A tyrosine on the C-terminal helix of Brachionus profilin, an actin-binding protein, offered its aromatic ring to the binder studied here. Lysines and histidines flanked it, while the N-terminal helix alongside supplied a glutamate and several small side chains.

Target sequence: MSWQGYVETLMATKSLTACGIFGHDGSVWATSQGFPMTAESIRQVVSSTLDSSKAASGVTVGNERYILVRGDPGVSVVLKKGQSGIVACRSAQCCIIALHDQTIKSEIALTHVGKIIDYLTKHGY

Starting minibinder, 65 residues: QSEFSRDEERMLKRLFERAAQGMSPEDLVMFFALLLELFANSPEVRRAMYRFFRRILRRRRRRRQ

Computed backbone of the complex, before any changes:
């Protein structure tokens, strides 16, 4: 399975507006079409899954600012702008970042991301 | 009353066929388990997904003969 195949699988849940898979250094392994984050914001969110203080000032996507609402150090973060959100979860080698809108709660989005992370972890990633 | 639409079946077929390119049989079974966790919302959908998966595996075994 290619990295793009995992992105397609996540988008097929219909729970996300965008997602991507990134190395811990922020390098791009795969993204959905039109993934809206800059390299700087990607690195910020990736590092925040290890140490949530890296997102304490919030994360900007376009002209919208998302505020950190939950961090599980070494595992995941949740950021929100109203009912929209960014969720991210890290594995040993990579991090998945996903965005969702008001139609889905962050916990559902994070659950889908977490299942892909668990699968990748079992396969050495 | 299947909750498993033709569009959902087509999407899962495409995902599974792409995964099957280069996966071992054991990895493919585990990938199918992941698809069940993500997409099977009812016993009816779960059964439909199992039937779909078994059909794909039978076709692959025949081609390997």

The binder's second helix lay across both target helices, reaching that tyrosine, Y119, and its neighbors. Its first helix met the target's N-terminal helix, where binder R14 and R18 formed salt bridges with target E8. Every structure and outcome described here was computed, and no affinity was measured. Each mutant was built on, and compared with, the best design so far, called the template.

The first mutant was L15I+A33Q+E37S. Binder L15 had rested against target E8 and T9, A33 had no steady contact, and E37 lay against target K115, with a backbone hydrogen bond to it. The combination was predicted to be beneficial and became the template. I15 touched only E8, Q33 remained uninvolved, and S37 preserved both interactions with K115. With no new contact at these positions, the gain had no evident explanation.

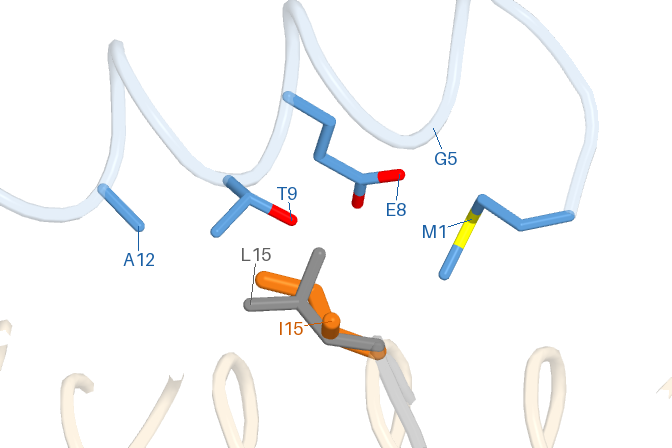
L15I near target E8, T9 and A12, with the old side chain gray, the new one orange and target residues blue. Dashes in these pictures mark polar contacts in a single prediction; the description keeps to bonds found in a majority of the models.

Next came M23L+D27E+L34I. Binder M23 had grazed target M1, Y6 and Y119, D27 hydrogen-bonded to H123, and L34 nestled against K115, I116 and Y119. Conservative as they looked, these mutations were expected to hurt badly. No reliable binding arrangement emerged. A longer acid may have overshot H123, or isoleucine's branch near the backbone may have fitted poorly.

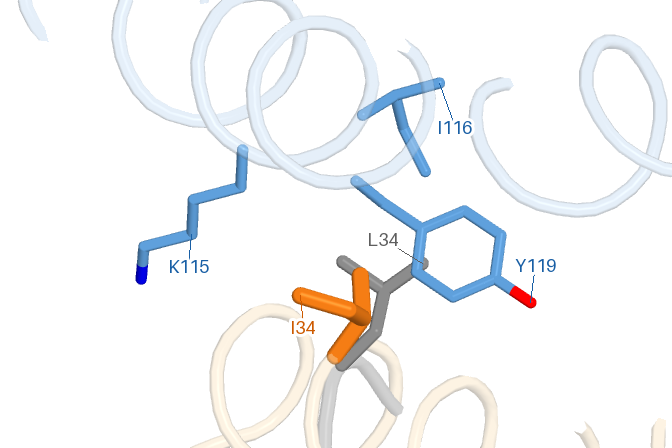
L34I beside target K115, I116 and Y119.

D27T+F31L altered the hydrogen-bond partner of target H123 and a ring that lay against target M1 and Y119. The prediction was strongly deleterious, and the binder could not be placed with confidence. Losing the carboxylate, the aromatic surface or both could have been responsible.

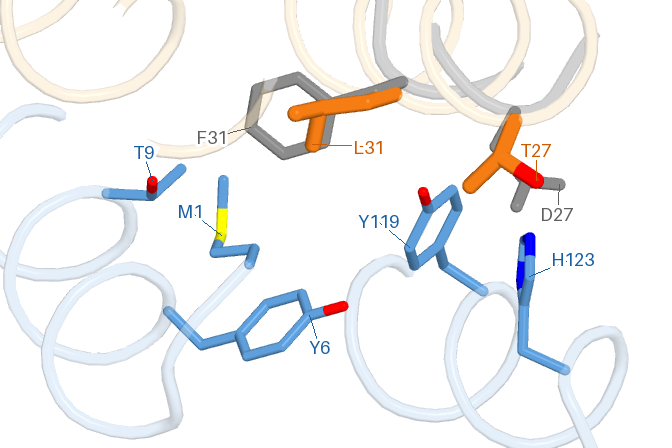
F31L and D27T with target M1, Y6, Y119 and H123.

In L38D+F39I, the outgoing leucine had touched target T13, H112 and K115, and the phenylalanine had covered T9, A12 and T13. This pair was expected to hurt severely. The modelled complex was too uncertain to interpret, though burying a charge in place of leucine would plausibly be costly.

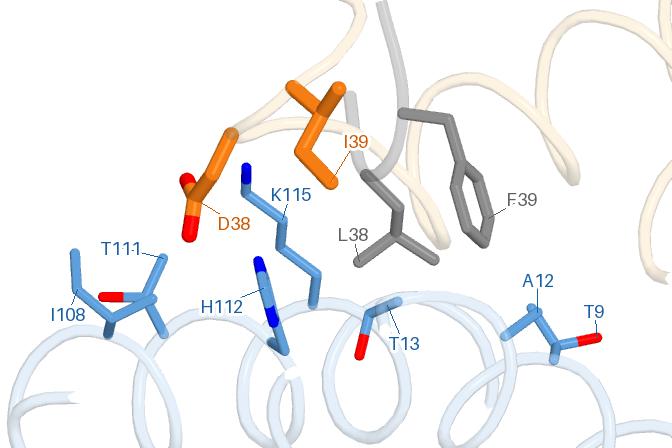
L38D and F39I, overlaid on the template's pose, near target A12, T13, H112 and K115.

I15E+L38M replaced the isoleucine resting on target E8 and the leucine by target H112 and K115. It was predicted to be highly deleterious, leaving the binder's position unresolved. Glutamate may have repelled E8, and flexible methionine may have matched the surface less well than leucine.

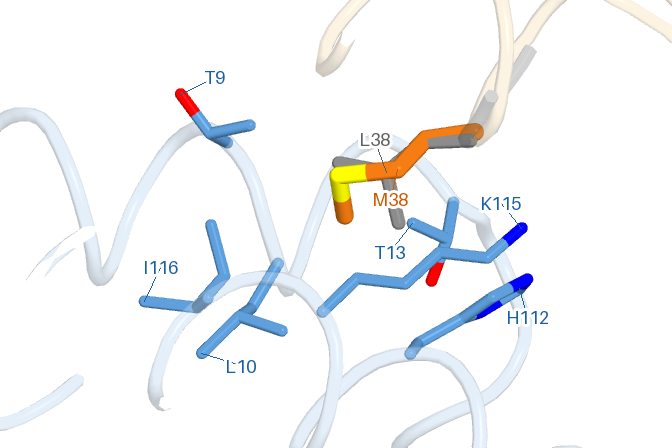
L38M among target T13, H112, K115 and I116.

M11Q changed a single residue in the first helix, a methionine lying against target A12. The mutation was expected to help, and it was carried forward. Q11 still touched A12 and added a hydrogen bond to target K14. Glutamine probably suited this edge of the site because its carbon stem could cover alanine while its amide met a polar partner.

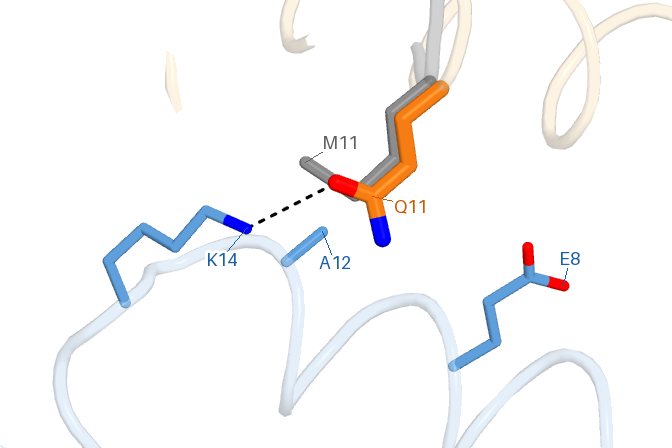
M11Q near target E8, A12 and K14.

M23Q+D27P exchanged a loop methionine that touched target M1 and the aspartate bonded to target H123. The result was predicted to be deleterious. Q23 only brushed M1, P27 only brushed Y119, and the hydrogen bonds to H123 and, from Q11, to K14 disappeared. Proline has no side-chain group for hydrogen bonding, which likely contributed, although the effect of Q23 could not be separated.

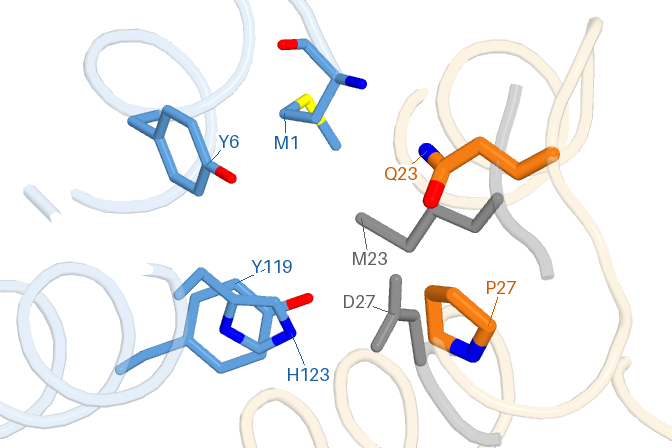
M23Q and D27P with target M1, Y6, Y119 and H123.

Q11R+I15H+L34W involved both helices: Q11 had engaged target A12 and K14, I15 touched E8, and L34 met K115, I116 and Y119. These mutations were expected to hurt greatly, and no trustworthy complex was obtained. Tryptophan may have been too bulky, while arginine would have put a positive charge near K14.

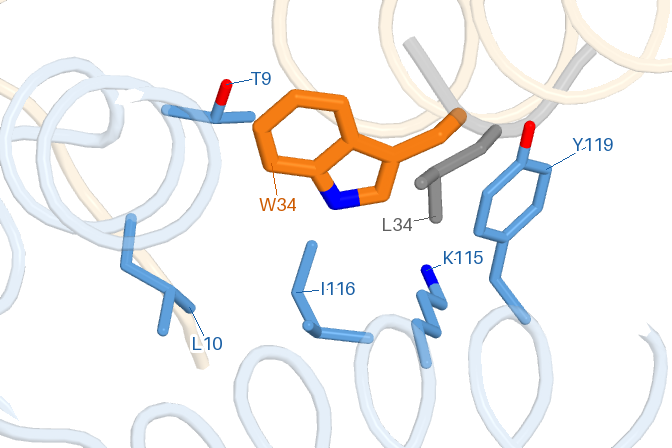
L34W, overlaid on the template's pose, against target K115, I116 and Y119.

F31V+L34M+F39L swapped hydrophobic residues along the second helix, which had covered target M1 and Y119, the K115–I116 stretch, and T9, A12 and T13. A strongly deleterious effect was predicted, with no dependable placement. All the replacements were nonpolar, suggesting that size and shape mattered as well as hydrophobicity.

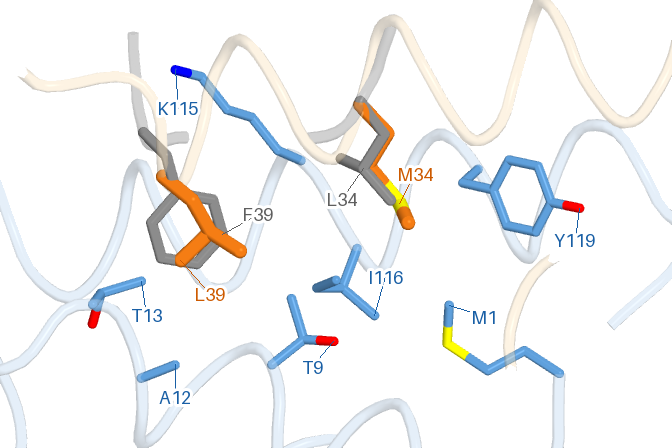
L34M and F39L with target T9, A12, T13, K115, I116 and Y119.

L38Y was tried alone, at the leucine that in this template touched target H112 and K115. It was expected to hurt considerably. Yet Y38 additionally reached T9, T13 and I116 and hydrogen-bonded to the H112 backbone. Binder M30, F31 and L35 gained contacts too, but Q11 lost its bond to K14, F31 left M1, and S37 no longer leaned on K115. The ring apparently shifted the interface, so a wider reach did not mean a better fit.

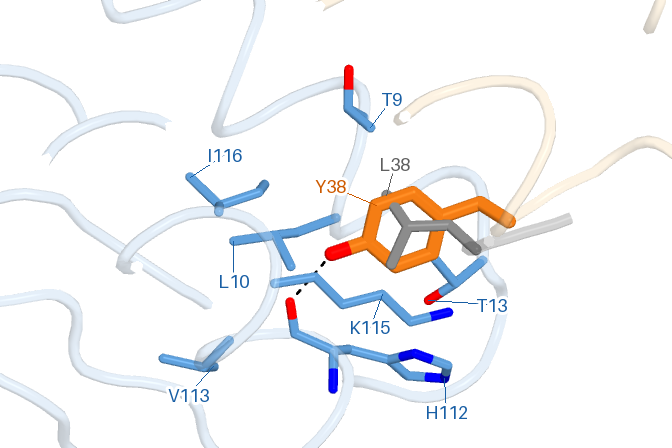
L38Y among target T9, T13, H112, K115 and I116.

Q11K+S37D+A40P changed the glutamine at target A12 and K14, the serine at target K115, and a loop alanine without steady contacts. The mutant was predicted to be very deleterious. Neither K11 nor P40 held onto the target, and D37 touched K115 without the backbone hydrogen bond. The binder's own E8 gained a salt bridge to target K14, which seemingly could not offset the losses.

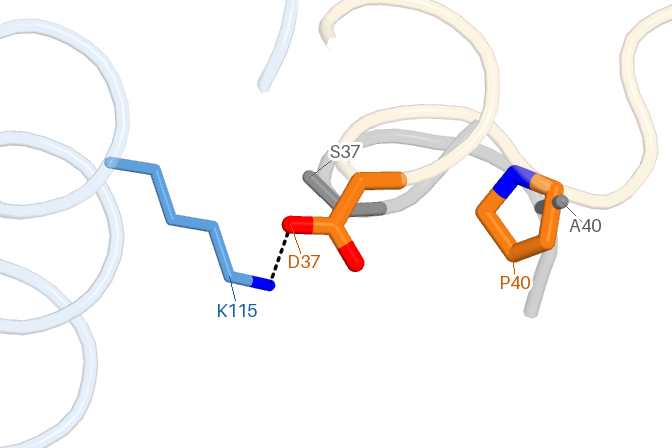
S37D and A40P near target K115.

In Q11K+D27Y+M30Y, the original residues had contacted target A12 and K14, H123, and K122 and H123, respectively. This set was expected to hurt substantially, and its binding mode remained uncertain. Two new rings may have crowded the end of the target helix, and lysine may have been unwelcome beside K14.

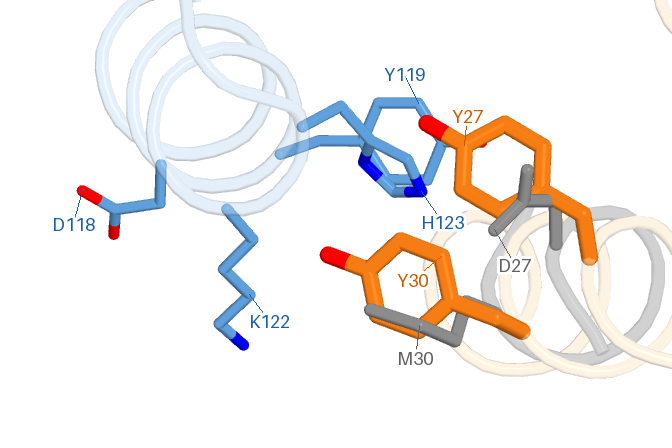
M30Y and D27Y, overlaid on the template's pose, near target Y119, K122 and H123.

S37W replaced only the serine that leaned on target K115 and shared a backbone hydrogen bond with it. The mutation was predicted to be severely deleterious. No convincing complex formed in the model, perhaps because the indole obstructed the close approach that both glutamate and serine had allowed.

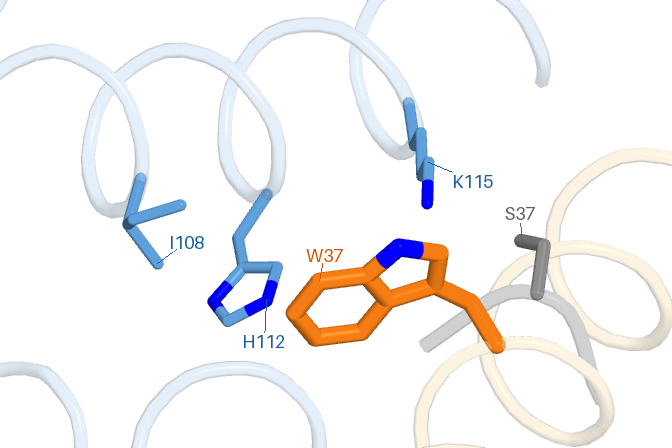
S37W, overlaid on the template's pose, near target I108, H112 and K115.

L38A trimmed the leucine beside target H112 and K115 to a methyl group. This was expected to hurt a great deal, and the binder found no well-defined position. Alanine favors helices, so lost packing was a likelier cause than a weakened helix.

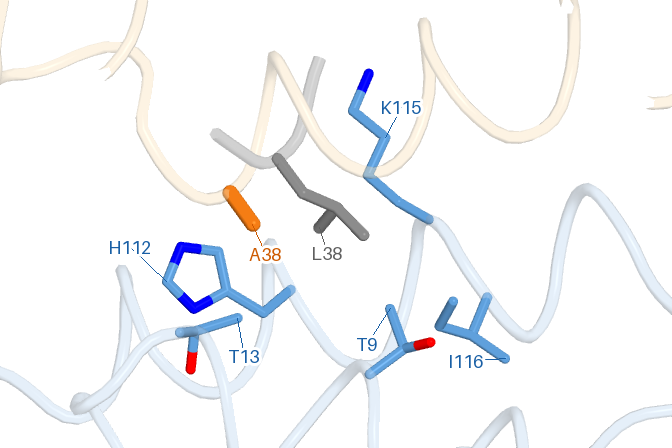
L38A with target T13, H112, K115 and I116.

L38T put a small, branched, polar residue at the same contact with target H112 and K115. The predicted effect was again strongly deleterious, with no credible placement. Together with the alanine and tyrosine mutants, it suggested that this spot required something very close to leucine's size and shape.

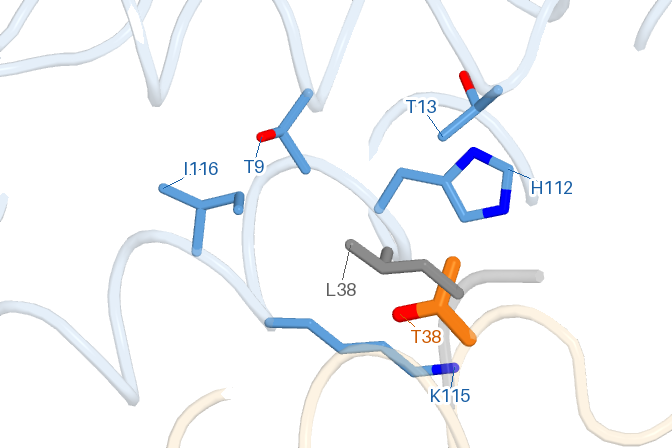
L38T, overlaid on the template's pose, near target T13, H112 and K115.

I15Y enlarged the residue resting on target E8. It was expected to hurt. Y15 extended to target Q4 and G5, while binder F4, E8 and L12 picked up contacts. However, Q11 lost both A12 and K14, and R18 lost its salt bridge to target E8. The ring probably displaced the first helix from its former seat.

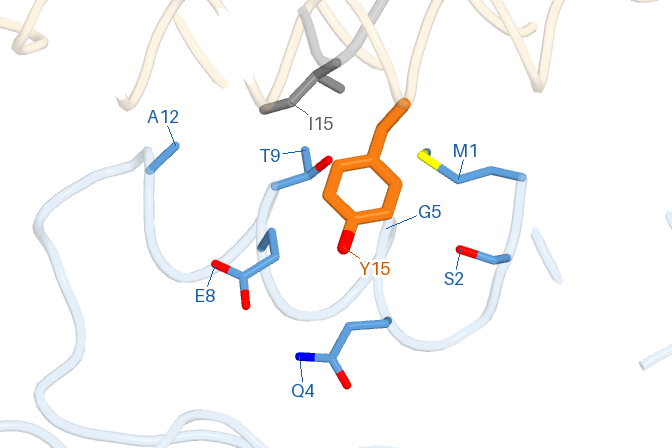
I15Y along target Q4, G5, E8 and T9.

L38Q+F39Y added polar groups to the residues facing target H112 and K115, and T9, A12 and T13. The pair was predicted to be highly deleterious and gave no reliable structure of the complex. Since other replacements of L38 had been enough to do such harm, this said little about Y39.

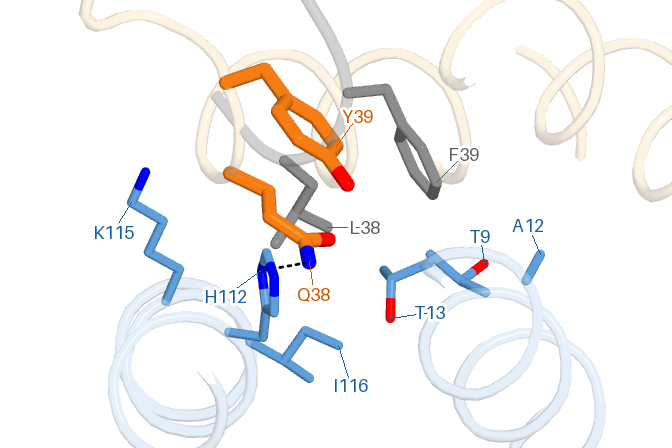
L38Q and F39Y with target A12, T13, H112 and K115.

M30D+L57M changed a methionine lying against target K122 and H123, and a third-helix leucine with no steady target contact. The combination was expected to help and became the template. D30 formed a salt bridge with K122, hydrogen-bonded to H123, and lay against H123 and Y119. Binder M23, D27 and F31 gained packing against Y119, H123 and Y6, respectively. Charge complementarity at position 30 was the likely reason, though M57, still making no steady contact, was not tested separately.

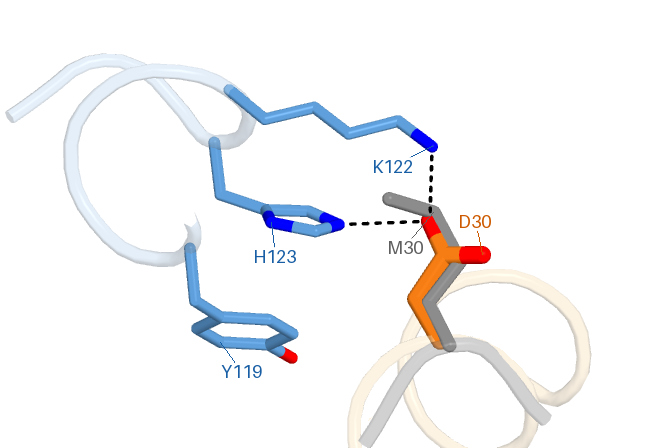
M30D beside target Y119, K122 and H123.

That mutant was the best overall, carrying M11Q+L15I+M30D+A33Q+E37S+L57M. Its modelled interface was confident, and it was predicted to be far better than the starting design.

Final sequence: QSEFSRDEERQLKRIFERAAQGMSPEDLVDFFQLLLSLFANSPEVRRAMYRFFRRIMRRRRRRRQ

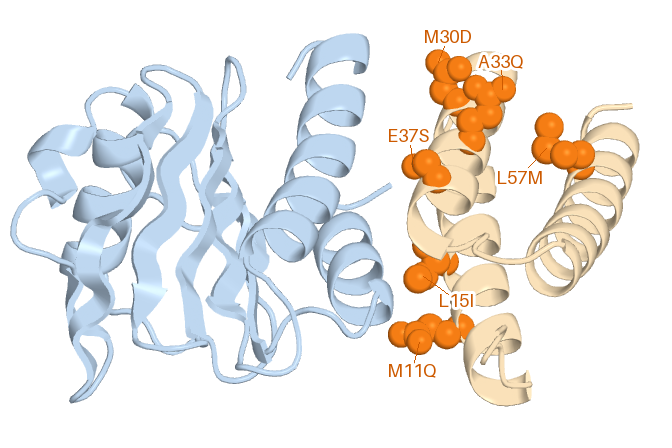
The final complex, with the target pale blue, the binder pale orange and side chains that differ from the start as orange spheres.

Overall, the predictions favored a closely fitted hydrophobic strip on the binder's second helix: F31 against target M1, Y6 and Y119, L34 against K115, I116 and Y119, L38 against H112 and K115, and F39 over T9, A12 and T13. The evidence was firmest for leucine at 38, because the others were only mutated in combinations. At one end, the models favored aspartates at 27 and 30 facing target K122 and H123, with M23 nearby on M1 and Y119. At the other, they favored serine at 37, keeping the backbone hydrogen bond with K115.

On the first helix, the preferred residues were an aliphatic side chain at 15 and arginine at 18, both facing target E8, and glutamine at 11 over A12, although its bond to K14 was absent from the final model. The predictions argued against bulky rings at 15, 37 or 38, against shrinking L38 or making it polar and, more tentatively, against positive charge at 11 or replacing D27.